Side-chain changes in a minibinder against an NlpC/P60 family protein

The target was an NlpC/P60 family protein from Chitinophagaceae, and its binding site was a patch of strands and loops.

Target sequence: MPFIICCVPVSPLRAESSHKSEMISQLLLGEGGELLEEAEYFVKLRCLHDGYEGWCQRSQVAIVESLPGYRDNGLYVGDWTDKVLINGVTAWVPMGTPVLAPAQEVIQAGPYKLQYTTGSAWNVAGAVPTAEAIKARAERFLNTPYLWGGRSIFGIDCSGYCQMVFRFFNIPLLRDAYLQATQGESIGFLQEVRCGDLAFFDNAEGRITHVGILLNEQEIIHASGKVRIDKIDNAGIVHTDTGLRTHQLRIIKRYW

Starting minibinder, 93 residues: MTNRERFLELSAEVKEKFEEFLKTGDDKEFKEAIERLKNLLEEVFKGSPYREEFQEAWDLFMNELEGTGYVDREQYEEFLSILYLLLDEEEER

Predicted starting complex, target first:
Amino acid sequence: MPFIICCVPVSPLRAESSHKSEMISQLLLGEGGELLEEAEYFVKLRCLHDGYEGWCQRSQVAIVESLPGYRDNGLYVGDWTDKVLINGVTAWVPMGTPVLAPAQEVIQAGPYKLQYTTGSAWNVAGAVPTAEAIKARAERFLNTPYLWGGRSIFGIDCSGYCQMVFRFFNIPLLRDAYLQATQGESIGFLQEVRCGDLAFFDNAEGRITHVGILLNEQEIIHASGKVRIDKIDNAGIVHTDTGLRTHQLRIIKRYW
Amino acid sequence: MTNRERFLELSAEVKEKFEEFLKTGDDKEFKEAIERLKNLLEEVFKGSPYREEFQEAWDLFMNELEGTGYVDREQYEEFLSILYLLLDEEEER
Repeated sequence: MPFIICCVPVSPLRAESSHKSEMISQLLLGEGGELLEEAEYFVKLRCLHDGYEGWCQRSQVAIVESLPGYRDNGLYVGDWTDKVLINGVTAWVPMGTPVLAPAQEVIQAGPYKLQYTTGSAWNVAGAVPTAEAIKARAERFLNTPYLWGGRSIFGIDCSGYCQMVFRFFNIPLLRDAYLQATQGESIGFLQEVRCGDLAFFDNAEGRITHVGILLNEQEIIHASGKVRIDKIDNAGIVHTDTGLRTHQLRIIKRYW
Repeated sequence: MTNRERFLELSAEVKEKFEEFLKTGDDKEFKEAIERLKNLLEEVFKGSPYREEFQEAWDLFMNELEGTGYVDREQYEEFLSILYLLLDEEEER
């Protein structure tokens, strides 16, 4: 059964096999999944990390018989960026990139040789999801620009942000906000929240379309325009800069 | 039809034309759909304490679109969310 592995620092995952198609997620270097379908310039996969399906460009990935590297070791790039050698050339990879091998080992992914020369790695096995730890990780993304479909410090969307923060605590979140809302335990009242709870917001049709991380009962950190801190009350989010109410609160969830 | 139902119907049309605009670059039908939504909201907010906020949200979005020729999906979704929440506040008065 063939697999796809991402061989560039960040690769778009698209809804259709076209460069004009919506970017619905991204793969970070070394992420991958099951090959579902092939087209001339695109391949479709089901991502192992969240089950999300989409099309990525053939030139940015490799098709392999099995996914190489140590994938259950719980190691990720913990600094804002770090270095990996791709065929001997330095590539800068973002926070949250899986570290698939020790520095002395070379991973072969089709025509690509990956060597992890990273200076440090975060190990989720020792990570305790305390309020302080979650807040510190969440704030590492401050000012990251919003990017529809994004999953990195170079551009991130609302649910991608939550997914990437919680990756550092071995809490796997699904890709879209409405899917994330099916996970975790419900918190009934804003007064009962703790730092690290997720707040979900719906649109006019009653569908969940936004998510953020509560810092306390009055503040939320979320990707909207950029990763920023806004005020929240029982009705929802009020944008700090404009004073406009932007999002209506639907449900609060705890995953830790 | 309630104003909330009118908003949902018009915003569905606006969304369809927005997606077409993103694909083709042709903003004619998108602008026509947006104008119909504007007409509803001008009617709703006539004499309303929320009229200034409606106009501010509208101007922020339209100034970006006219000034750069483009808005992305997140800007569009937030714009509609702001408008709906203002409508909801007015209807609850």

The site included a stretch from Leu244 to Gln248, a loop around Ala204, the pair Ser224 and Gly225, and the aromatic residues Tyr146 and Trp148. The binder met it mainly through helix 4, with help from helices 1 and 3. All structures and binding effects were computed with a model, not measured. Each candidate carried one mutation in the running best, initially the starting design.

The first candidate, Lys46Ser, changed a binder loop residue with no lasting target contact. One would expect this variant to bind about as tightly as the running best. Serine made no contact either, which probably explained the indifference, and lysine stayed.

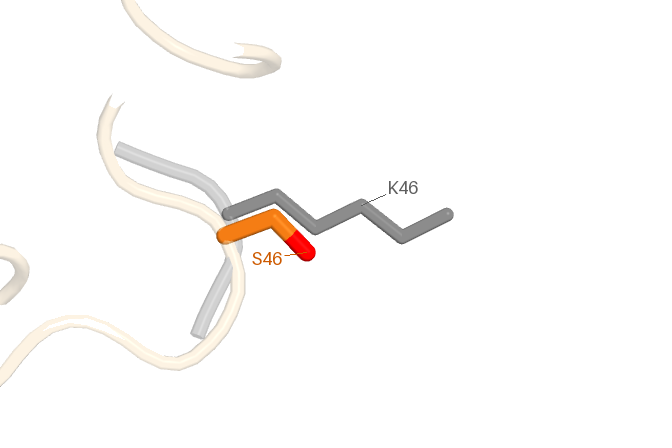
Lys46Ser, with the old side chain in gray and the new in orange; target residues, blue in close-ups, are too distant to appear. In every panel, a dashed line is a polar contact in that particular model; the description keeps to bonds found in a majority of the models.

Ser81Asn altered a helix 4 residue that hydrogen-bonded to the backbone of target Thr246. The predicted interface was better than that of the running best. Asparagine kept the same bond, and its longer amide side chain may have spanned the gap more comfortably, though the contacts alone did not explain the gain. The mutation was carried forward.

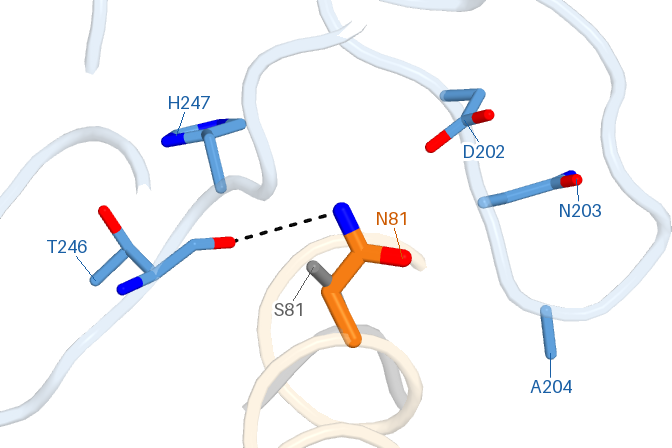
Ser81Asn beside target Asp202, Asn203, Ala204, Thr246 and His247.

Leu85Tyr replaced a helix 4 leucine that lay against target Arg245, Thr246, His247 and Gln248. With this mutation, the complex was predicted to be far less stable. The binder could not be placed reliably, so its new contacts were unknown. A long, rigid ring may not have fitted the space that suited leucine, which was retained.

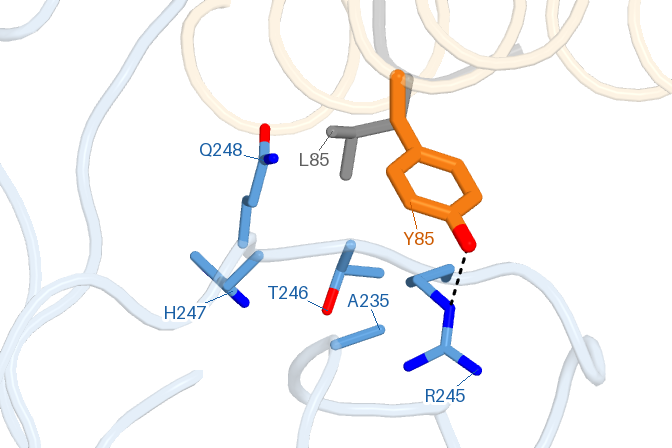
Leu85Tyr with target Ala235 and Arg245 through Gln248.

Tyr84Arg changed the neighboring helix 4 residue, which rested on target Ala204. Modelled binding got worse, and tyrosine stayed. Yet arginine formed a salt bridge with target Asp202, hydrogen-bonded to Gln248 and the backbones of Asp202 and Asn203, and touched Asn203 and Ala204. Binder Leu8, meanwhile, lost contact with target Glu205. The new polar bonds perhaps failed to repay the cost of losing the ring and stripping water from charged groups.

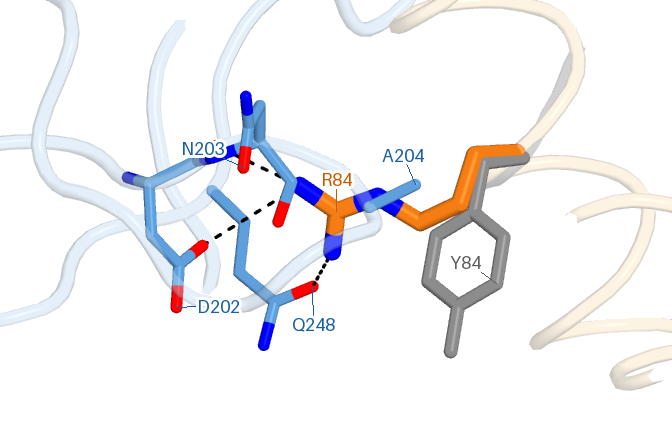
Tyr84Arg among target Asp202, Asn203, Ala204 and Gln248.

Tyr84Phe removed only the hydroxyl from the ring lying on target Ala204. The binder was expected to bind about as tightly as before. Phenylalanine preserved the contact, suggesting that the hydroxyl contributed little. The running best was unchanged.

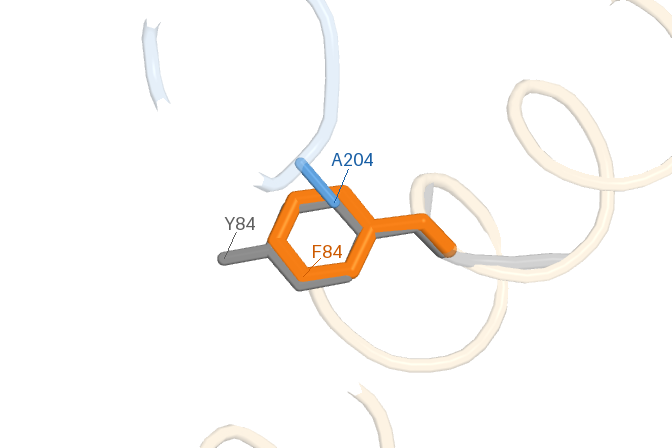
Tyr84Phe next to target Ala204.

Tyr84Val exchanged that same ring over target Ala204 for a small, branched side chain. One would expect this variant to bind far more weakly than the running best, and it was set aside. Valine still touched Ala204, and binder Arg4 gained a hydrogen bond to that residue's backbone. Together, the substitutions at position 84 suggested that a broad aromatic face mattered. Valine's modest tendency to form helices may have added to the cost.

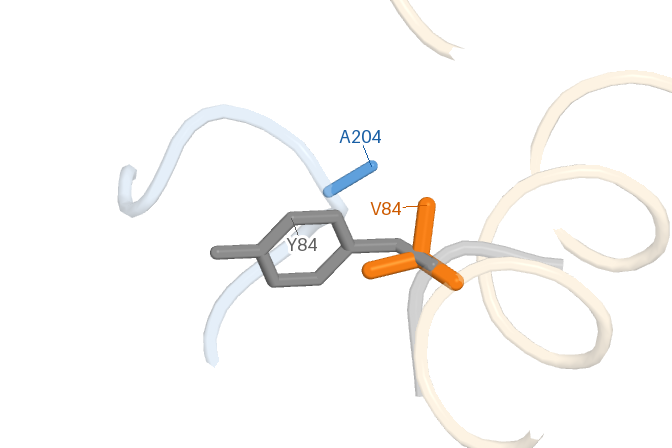
Tyr84Val next to target Ala204.

Ile82Gln replaced a helix 4 isoleucine nestled against target Leu244 and Thr246. The computed interface was far worse than that of the running best, with no dependable arrangement of the two chains. A polar amide was probably a poor substitute where a hydrophobic side chain had covered a target leucine. Isoleucine was kept.

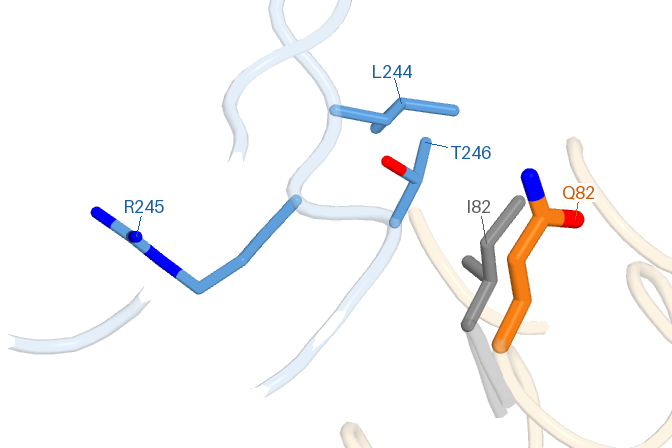
Ile82Gln with target Leu244, Arg245 and Thr246.

Glu56Leu changed a helix 3 glutamate that only grazed target Thr242 and Leu244. The resulting complex was predicted to be more stable. The new leucine settled against Leu244, plausibly giving that nonpolar side chain a better partner than a carboxylate, which prefers water. This candidate became the running best.

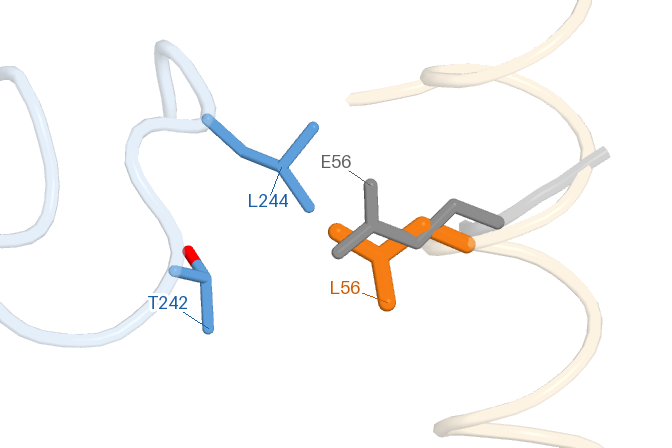
Glu56Leu beside target Thr242 and Leu244.

Leu40Phe enlarged a helix 2 residue that had no consistent contact with the target. Predicted binding stayed about where it was. Phenylalanine also remained off the interface, and although binder Leu85 picked up contact with target Thr246, the shift apparently mattered little. The mutation was not kept.

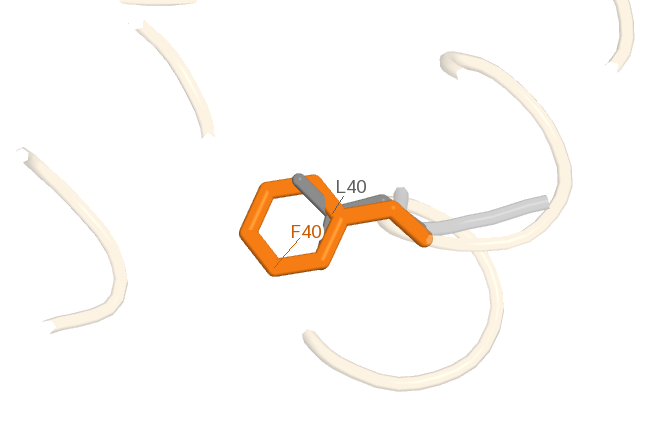
Leu40Phe, with no target residue near enough to draw.

Glu74Gln neutralized a helix 4 residue that touched target Tyr146 and Ser224 and hydrogen-bonded to the backbone of Gly225. The binder was expected to hold on about as tightly. Glutamine kept those contacts and added a bond to the backbone of target Ala223, while binder Lys15 came near the similarly charged target Arg207. The negative charge seemed dispensable, though small gains and losses may have cancelled. Glutamate stayed.

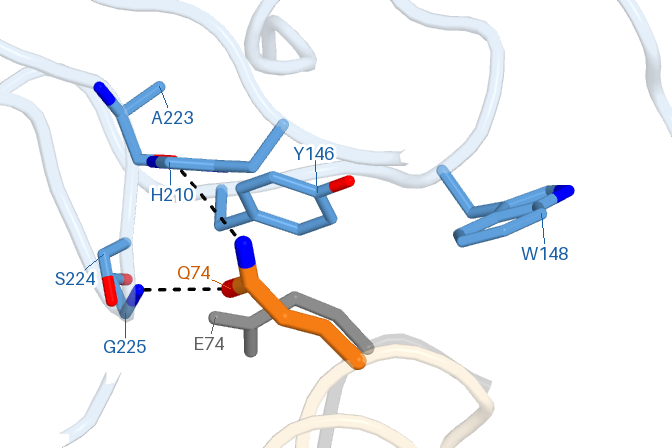
Glu74Gln among target Tyr146, Trp148, His210, Ala223, Ser224 and Gly225.

Phe7Leu shrank a helix 1 residue that just brushed target Ala204. One would expect this variant to bind more weakly than the running best, and it was dropped. Leucine had no persistent target contact, although binder Leu85 again gained one with target Thr246. So faint a lost contact hardly explained the result; the ring may also have supported the binder's own fold.

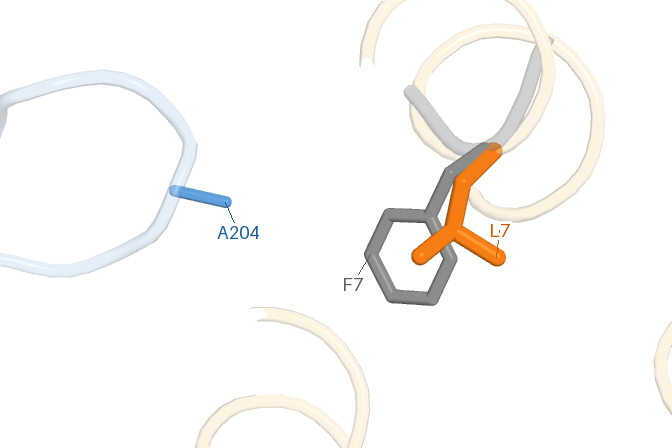
Phe7Leu near target Ala204.

Ala57Thr enlarged a helix 3 residue in marginal contact with target Leu244. The modelled interface was worse than that of the running best. Threonine touched Leu244 no more firmly, so its extra bulk may have crowded its surroundings or strained the helix without any return. Alanine remained.

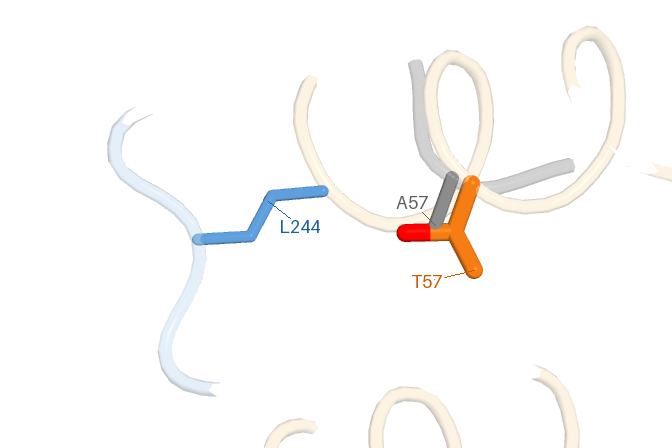
Ala57Thr near target Leu244.

Glu74Thr shortened the helix 4 side chain that reached target Tyr146, Ser224 and Gly225. Here predicted binding got worse, and the mutation was discarded. Threonine kept only the Tyr146 contact, and binder Arg73 parted from target Glu22. Since glutamine had been tolerated, the likely requirement was enough length to hydrogen-bond to the Gly225 backbone.

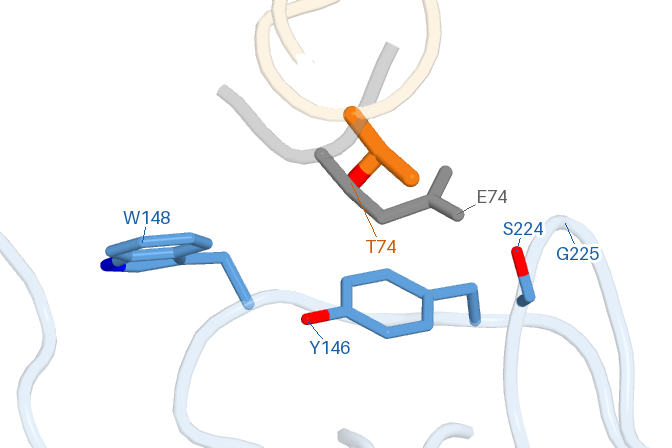
Glu74Thr with target Tyr146, Trp148, Ser224 and Gly225.

Tyr70Phe took the hydroxyl off a binder loop residue that did not regularly meet the target. The binder was expected to bind with much the same strength. Phenylalanine likewise stayed clear, consistent with a conservative change outside the interface. The running best kept its tyrosine.

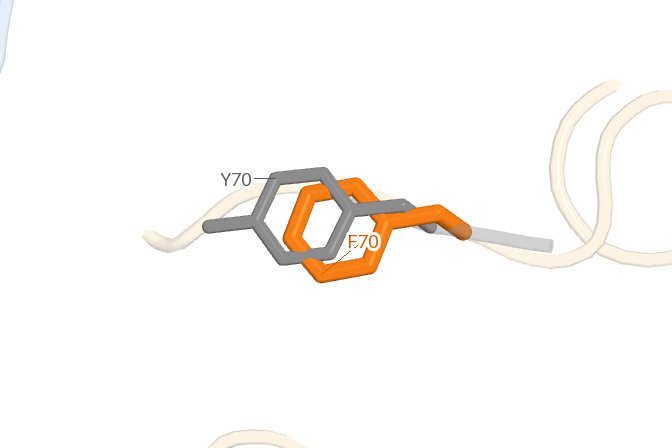
Tyr70Phe, with no target residue close enough to show.

Tyr76Asn put a small polar side chain at a helix 4 position with no sustained target contact. One would expect this variant to bind more tightly than the running best, and it was carried forward. Asparagine did not engage the target either, but binder Lys15 gained a salt bridge with target Glu205. A subtle shift in the helices might have allowed this, though the contacts did not establish the cause.

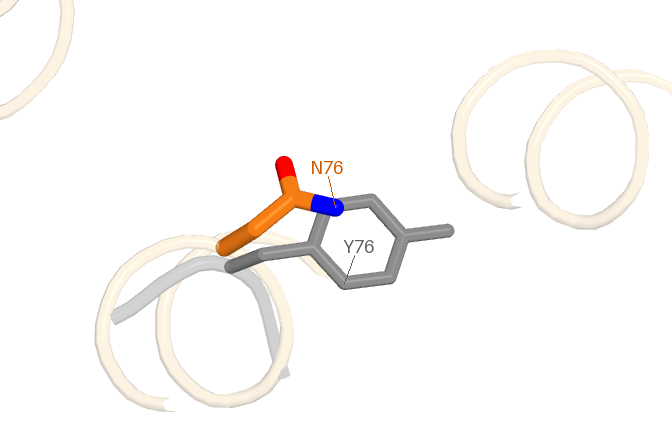
Tyr76Asn, with no target residue within drawing range.

Ala57Tyr placed a large ring where the helix 3 alanine skimmed target Leu244. The complex was predicted to be far less stable, and no trustworthy binding geometry emerged. Taken with the threonine result, this suggested that the position had little room to spare. Alanine was retained.

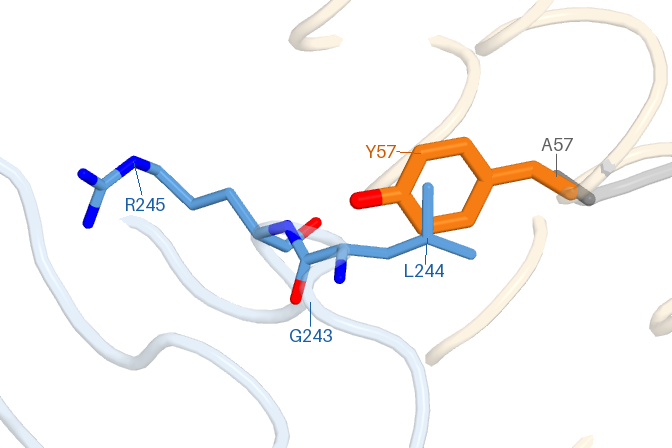
Ala57Tyr laid onto the earlier design's pose, with target Gly243, Leu244 and Arg245.

The best design of the series was Glu56Leu + Tyr76Asn + Ser81Asn. Its predicted binding was far better than that of the start, and its interface was modelled with confidence.

Final sequence: MTNRERFLELSAEVKEKFEEFLKTGDDKEFKEAIERLKNLLEEVFKGSPYREEFQLAWDLFMNELEGTGYVDREQNEEFLNILYLLLDEEEER

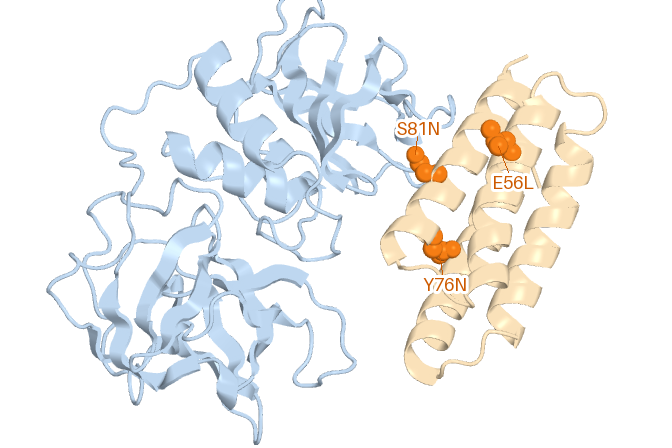
The whole final complex, with the target in pale blue, the binder in pale orange and side chains that differ from the start as orange spheres.

Against this target, the predictions favored nonpolar packing along the stretch from Leu244 to Gln248, supplied by binder Ile82 and Leu85 on helix 4 and Leu56 on helix 3. They also favored an aromatic ring, tyrosine or phenylalanine, at binder position 84 over target Ala204. Among the polar contacts, asparagine was preferred to serine at position 81 for the backbone of target Thr246, and glutamate or glutamine at position 74 had the reach for the backbone of target Gly225. Binder Glu78 bonded to target Ser224, and binder Arg73 and Glu77 lay on target Trp148, but these positions were never varied.

At the interface's edge and beyond, the predictions favored Phe7, a small Ala57 and Asn76 in the binder. They argued against extra bulk at 57, tyrosine at 85, a polar amide at 82, a short side chain at 74, and giving up the ring at 84, even in exchange for new hydrogen bonds and a salt bridge.